Designing an antibody Fv against a Chloroflexota carrier domain-containing protein

The site on this carrier domain-containing protein from Chloroflexota posed a problem of mixed chemistry. Aromatic rings and a proline lay among acidic and basic side chains, across both helices and loops, so a binder had to cover nonpolar surface without stranding the neighbouring charges. All structures here were computer models, and the effects on binding were predicted from them rather than measured.

The target sequence was: MPRLEALSFEEFQKLLAELLQIEIALLKPEAYLINDLGIDSIRIVQTLLRLEQMGLPLALERAWEIQTVGDAYRYYQEQIKS

The starting Fv was: VH: EVQLVESGGGLVQPGKSLKLSCEASGFTFSTFDMHWVRQAPGRGLESVAYISGRTGSTKYADAVKGRFTVSRDNAKNLLFLQMNILKSEDTAMYYCARAKNILNYWGQGTMVTVSS VL: DIQMTQSPSSLPASLGDRVTINCQASQDVDFELNWYQQKPGKAPKLLIYYIEVLADGVPSRFSGSGSGRDSSFTISSLESEDIGSYYCQQSKRGSTTFGPGTKLEIK

A model of the two together, with the target as the first chain:
């Protein structure tokens, strides 16, 4: 991902919907990935690894901090700024 | 359907204690973060307490630290707010909310009036 | 703590008016600025999150703009059901703070 051209939340939603194969309308920022959306922890890790392969600088040890879609976007924004 | 129902409000004298409850249904309560948010009559919203579902860790507004304690009983789907040493400025409608950061699920509120 | 302010505190307006409410944060909250509506006697309702994104089911006459330091909320054409109070909220890092609110009244 380019350092200066961060995805908007709506663009991030589209990417996440594609990677997780979930309807974009369900990816509200307050939605819990596991408890609301039924995405198991293995799939979350696989998605993070996929994003890293696409060039996103990820710290996988922080993955446990990601509970909601909003958490994922905040984490994404923090990574592209560093 | 997410439902949150607050109870336990009422008229109480300054310096006394009151315990509020919030009964949750329509979701797996134990895994979700919860808030108490209050609103004094004719005033704005103030977040007063937070409790994590995953860790049980808590956070409080400065105005209530040391006086209020948030807790939960996950087996009974109950969120509590123990309010000690009540002051007149604690008079407010108290809402519980299910959220980590963006509060999109609210109860109807329970009114607490602290008056002589 | 992040302090939030809003202007105006009270806003009388006529049906059909364009209404704008402003919010300032004492620290840059980046994108994590949200707007709530509270109708009389009801719990608050999320309208806009992350400065500009409409929540599900919210009419398009509502919009948000600005930055994590200075943001605006706009109703393009005021309707009678829009009576109530409007609050901005910062949601950065799990600590949340609301603005003092703006009471919107039909004059």
């Amino acid at each position: 991902m380019p350092r200066l051209e961060a995805l908007s939340f709506e663009e991030f939603q589209k990417l996440l919907a594609e990677l997780l194969q979930i309807e974009i309308a369900l990816l509200k920022p307050e939605a819990y990935l596991i408890n609301d959306l039924g995405i198991d922890s293995i799939r979350i890790v696989q998605t993070l690894l996929r994003l890293e392969q696409m060039g996103l600088p990820l710290a996988l040890e922080r993955a446990w901090e990601i509970q909601t879609v909003g958490d994922a976007y905040r984490y994404y924004q923090e990574q592209i700024k560093s | 359907e997410v439902q949150l129902v607050e109870s336990g409000g009422g008229l109480v004298q300054p310096g006394k204690s009151l315990k509020l409850s919030c009964e949750a249904s329509g979701f797996t309560f134990s895994t979700f973060d919860m808030h108490w948010v209050r609103q004094a009559p004719g005033r704005g919203l103030e977040s007063v307490a937070y409790i994590s579902g995953r860790t049980g860790s808590t956070k409080y507004a400065d105005a209530v630290k040391g006086r209020f304690t948030v807790s939960r009983d996950n087996a009974k789907n109950l969120l509590f707010l123990q309010m000690n040493i009540l002051k007149s400025e604690d008079t407010a409608m108290y809402y519980c909310a299910r959220a980590k950061n963006i509060l999109n699920y609210w109860g109807q509120g329970t009114m607490v009036t602290v008056s002589s | 703590d992040i302090q939030m302010t809003q202007s105006p505190s009270s806003l009388p307006a006529s049906l059909g008016d364009r209404v704008t409410i402003n919010c300032q944060a004492s620290q840059d909250v980046d994108f994590e600025l949200n707007w709530y509506q509270q109708k009389p006697g009801k719990a608050p309702k999320l309208l806009i999150y992350y400065i500009e994104v409409l929540a599900d089911g919210v009419p398009s006459r509502f919009s948000g703009s600005g930055s994590g330091r200075d943001s605006s909320f706009t109703i393009s054409s005021l309707e009678s059901e829009d009576i109530g109070s409007y609050y901005c909220q910062q949601s950065k890092r799990g600590s949340t703070t609301f603005g003092p609110g703006t009471k919107l009244e039909i004059k």

H: and L: mark the binder's heavy and light chains, and target residues have no prefix. Numbering is sequential along each chain and follows no antibody scheme. Each mutant was made from, and compared with, the best design so far, called the reference.

The first mutant combined L:Y49S in the framework with L:Y50F in CDR-L2. Both tyrosines had rested on F9 and P29, and L:Y50 also on Y73. Where these replacements were made, predicted affinity climbed, and the mutant became the reference. L:S49 kept P29 and hydrogen-bonded to E30, while L:F50 added G70 to the old ring's contacts. Removing one ring and the other's hydroxyl may have let the light chain settle more snugly.

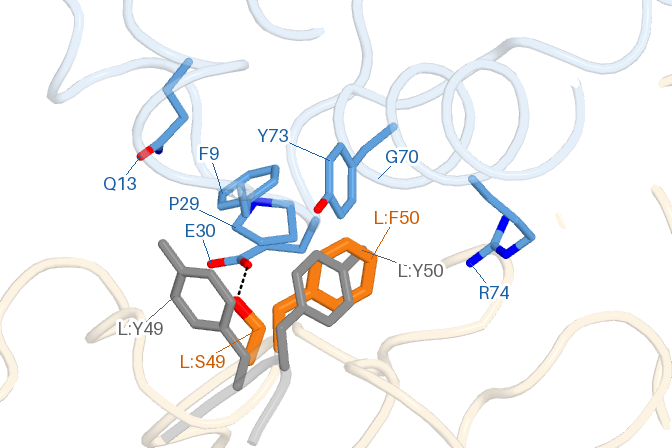
L:Y49S and L:Y50F are shown near F9, P29, E30 and Y73, with old side chains gray, new ones orange and target residues blue. These views use one predicted model apiece and draw its polar contacts as dashes; a bond that most other predictions lack is treated as absent in the text.

Next came H:D33Y in CDR-H1, where the aspartate grazed Y32, and L:F50R, where the ring covered F9, P29, G70 and Y73. With both applied, binding was predicted to be greatly reduced. No reliable pose emerged, but a charged arginine was plausibly a poor match for that nonpolar patch.

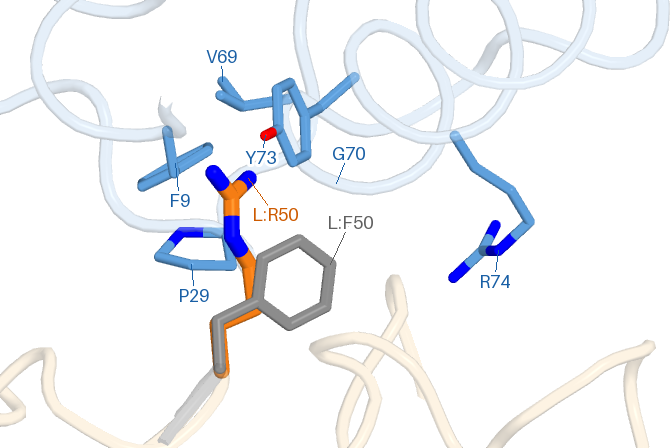
L:F50R is overlaid on the reference pose beside F9, P29, G70 and Y73.

H:K100L and H:N104D both lay in CDR-H3. The lysine had formed a salt bridge with D71 and hydrogen bonds to Y32 and the E65 backbone, and the asparagine lay against E30. After these replacements, computed affinity was much lower. The binding mode was uncertain, though losing a polar partner for D71 and putting an acid beside E30 could each have been costly.

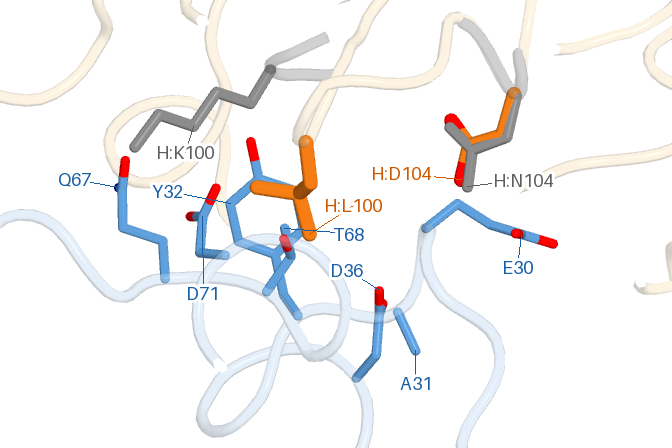
H:K100L and H:N104D are overlaid on the reference pose near E30, Y32 and D71.

H:R54V, in CDR-H2, replaced an arginine that touched W64 and Q67 and hydrogen-bonded to the W64 backbone, while L:F50Y restored the tyrosine over F9 and P29. When binding was modelled, the result was a loss relative to the reference. Valine still met W64 but could not donate the hydrogen bond, and the tyrosine missed Y73. Either difference might have accounted for the decline.

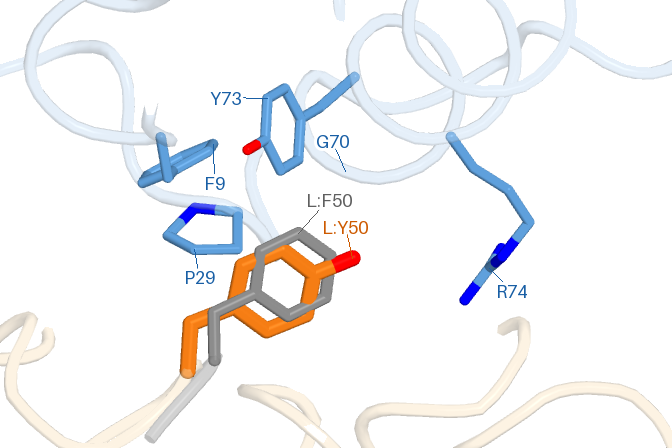
L:F50Y is shown with F9, P29, G70 and Y73.

H:D33S and the CDR-L2 replacement L:D56L removed aspartates that only brushed Y32 and K28, respectively. Where both were made, predicted affinity fell steeply, and the Fv could not be placed with confidence. Such slight contacts did not explain so large an effect.

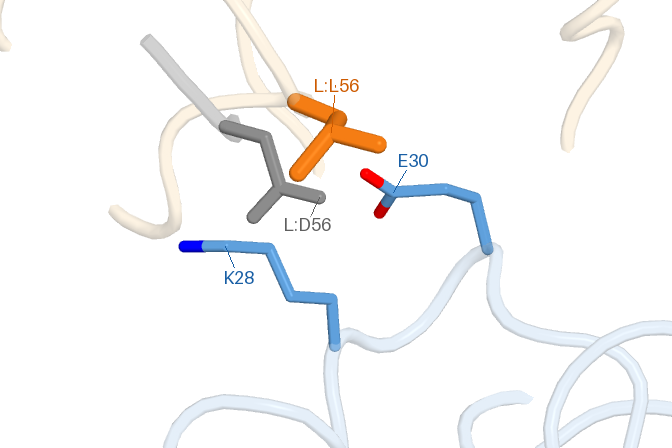
L:D56L is shown beside K28 and E30.

H:D33R and H:K100R put arginines at the edge of Y32 and in place of the lysine paired with D71. With these applied, expected binding was sharply reduced, and no trustworthy complex formed in the model. Keeping a positive charge at H:100 was evidently not enough here, though the charge reversal at H:33 could have been responsible.

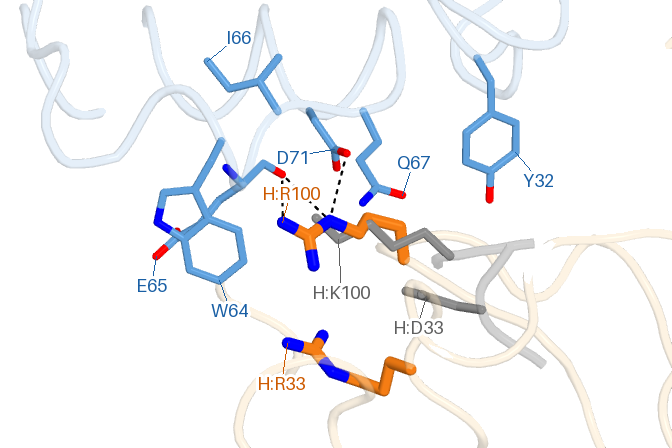
H:D33R and H:K100R are shown among Y32, W64, E65 and D71.

Another mutant joined H:D33L, at the fringe of Y32, to H:N104H, where the asparagine met E30. After the pair, modelled affinity was lower. Histidine stayed against E30, but leucine found no lasting partner. Elsewhere H:R54 lost its bond to W64 and H:A99 its contact with Y32, suggesting a heavy-chain shift that new contacts from H:T31 and H:R98 did not offset.

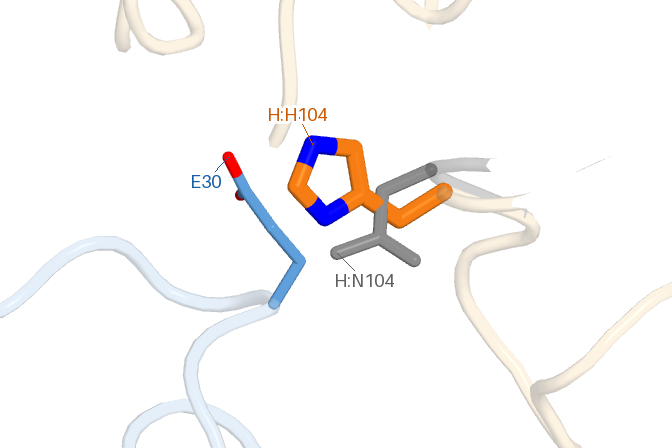
H:N104H is shown next to E30.

H:I102F altered a CDR-H3 isoleucine lying on P29 and E30, and L:F50I altered the ring that shared P29 with it. Predicted binding showed a large loss against the reference. With no dependable pose, the reason was conjectural, but both positions stayed hydrophobic, so shape probably mattered around the proline.

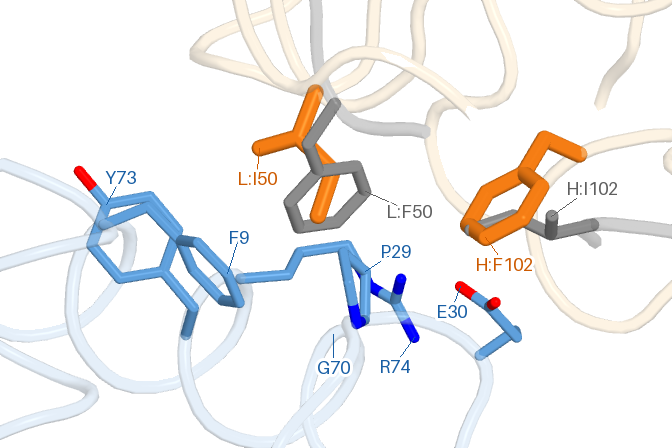
H:I102F and L:F50I are shown around F9, P29, E30 and Y73.

L:D56F changed the aspartate skimming K28, and L:S91Q changed a CDR-L3 serine with no persistent target contact. Where these were made, computed affinity dropped. Phenylalanine lay against target residues L26 and K28, glutamine just reached R74, and H:A99 left Y32. The added packing may have been a poor trade for an acid near K28, although the contacts gave no clear answer.

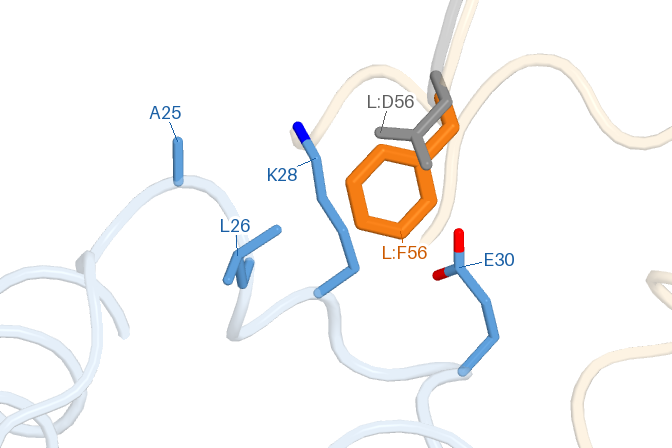
L:D56F is shown with target residues A25, L26, K28 and E30.

H:A99W and L:S91W placed tryptophans at a CDR-H3 alanine touching Y32 and at that same unengaged serine. With both applied, binding was predicted to be much weaker, with no convincing pose. Two small residues had become very large ones, and at least one site probably lacked the room.

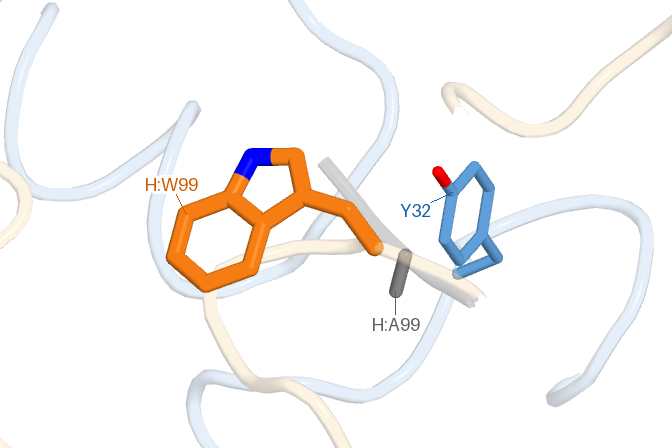
H:A99W is overlaid on the reference pose beside Y32.

L:F31W changed the CDR-L1 ring lying along Y73, R74 and Q77, and L:F50L changed the ring spanning F9, P29, G70 and Y73. After these replacements, expected affinity was far lower. Tryptophan lost R74, leucine lost G70 and Y73, and L:S49 let go of P29 and E30. The two phenylalanines together had apparently fitted this helix better.

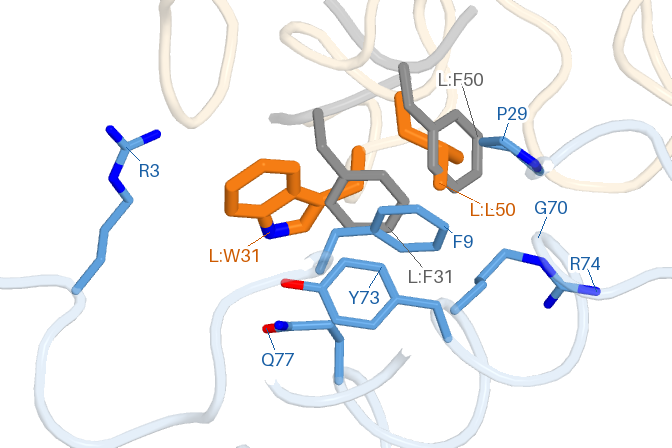
L:F31W and L:F50L are shown with F9, P29, Y73, R74 and Q77.

H:A99G and H:K100N replaced the alanine on Y32 and the adjacent lysine bridging to D71. When binding was computed, the result was a gain, and this mutant became the reference. Asparagine hydrogen-bonded to D71 and kept the backbone bond to Y32. Glycine scarcely met Y32, but H:D33 regained a backbone hydrogen bond to it, present in the starting Fv. A more flexible loop with a compact polar side chain may have seated better, even without the salt bridge.

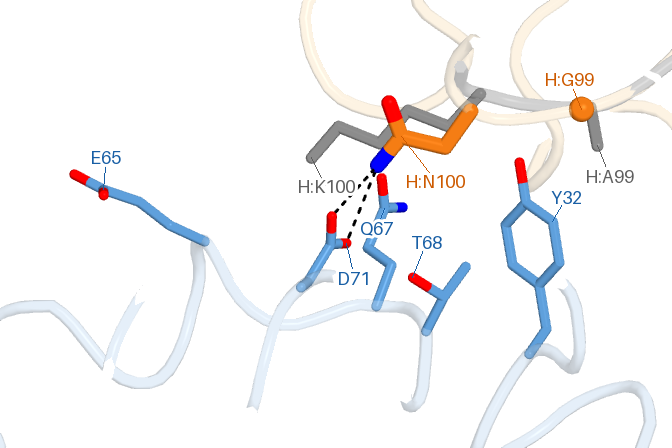
H:A99G and H:K100N are shown near Y32, E65 and D71.

H:I102Y, at the isoleucine on P29 and E30, came with L:A55R, at a CDR-L2 alanine just within reach of K28 and E30. Where these were made, predicted affinity plunged, leaving no reliable pose. Crowding near E30 was a reasonable guess, consistent with the earlier ring at H:102, though neither ring was tested alone.

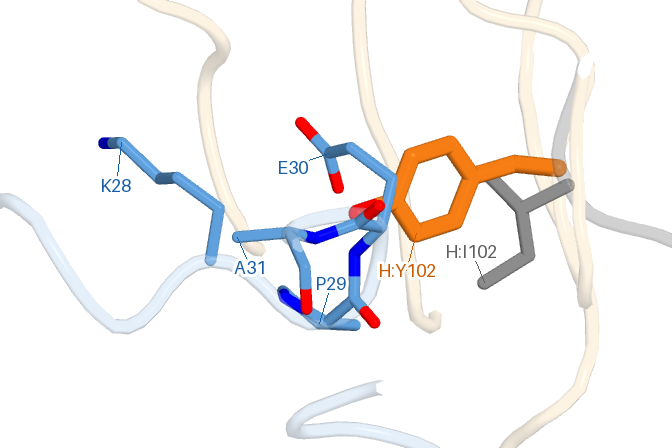
H:I102Y is overlaid on the reference pose by K28, P29 and E30.

H:F32L changed a CDR-H1 ring resting on Y32 and N35, and H:R54K changed the arginine that lay against W64 and bonded to its backbone. With both applied, modelled binding was enhanced, making this the reference. Both new residues preserved those contacts, while H:R98 gained packing against Y32 and H:N100 a backbone hydrogen bond to R74. Slimmer side chains of similar chemistry perhaps let CDR-H3 approach more closely.

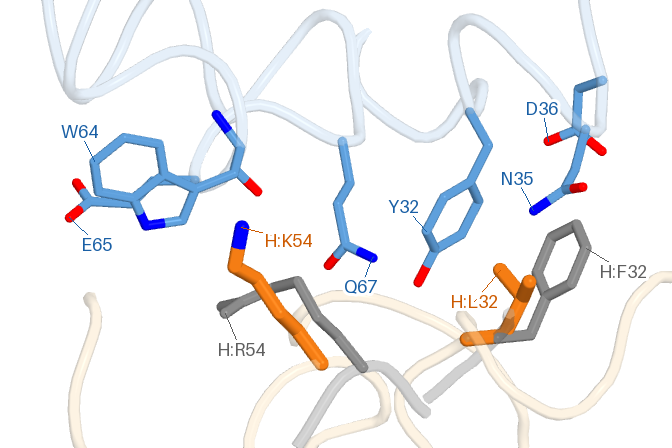
H:F32L and H:R54K are shown with Y32, N35 and W64.

H:T31N replaced a CDR-H1 threonine hydrogen-bonded to N35, and L:A55S replaced the alanine bordering K28 and E30. After these, predicted affinity was about the same, and the reference was kept. Asparagine traded N35 for a backbone bond to Q67, and serine bonded to E30. These polar contacts may have offered little over hydration.

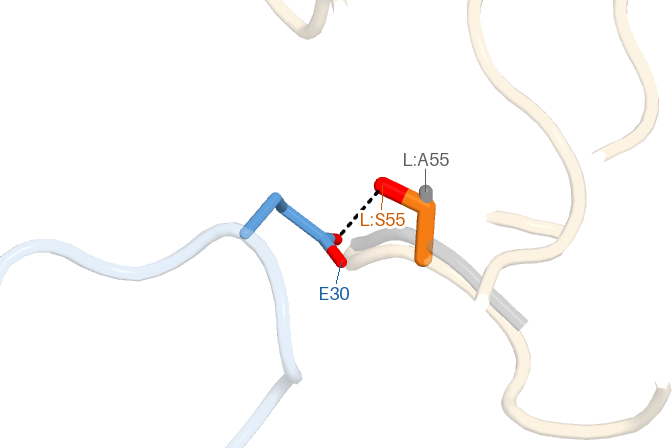
L:A55S is shown beside E30.

The best design overall carried H:F32L, H:R54K, H:A99G, H:K100N, L:Y49S and L:Y50F. Its interface was modelled with confidence, and it was predicted to bind far better than the starting Fv.

Its sequence was: VH: EVQLVESGGGLVQPGKSLKLSCEASGFTFSTLDMHWVRQAPGRGLESVAYISGKTGSTKYADAVKGRFTVSRDNAKNLLFLQMNILKSEDTAMYYCARGNNILNYWGQGTMVTVSS VL: DIQMTQSPSSLPASLGDRVTINCQASQDVDFELNWYQQKPGKAPKLLISFIEVLADGVPSRFSGSGSGRDSSFTISSLESEDIGSYYCQQSKRGSTTFGPGTKLEIK

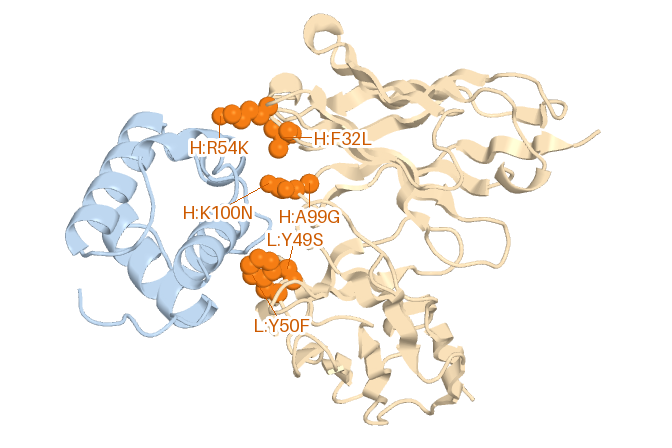
The final complex is shown with the target pale blue, the binder pale orange and side chains differing from the start as orange spheres.

Because replacements always came in pairs, preferences at single positions remained inferences. On the light chain, the predictions favored phenylalanine at L:50 over F9, P29, G70 and Y73, another at L:31 along Y73, R74 and Q77, and a small hydrogen-bonding residue at L:49 facing E30. The acids L:D30 and L:E32 paired with K81 and R74, as H:R98 did with D36, though these three were never varied.

On the heavy chain, they favored leucine at H:32 and a tiny residue at H:99 around Y32, a compact polar partner for D71 at H:100, isoleucine at H:102 on P29, and a long hydrogen-bond donor such as lysine at H:54 for the W64 backbone. They disfavored mutants that put bulky rings at H:99 or H:102, enlarged L:S91, or replaced L:F50, H:N104 or the lightly engaged H:D33 and L:D56. Overall, the models preferred closely fitting side chains of modest size to added bulk.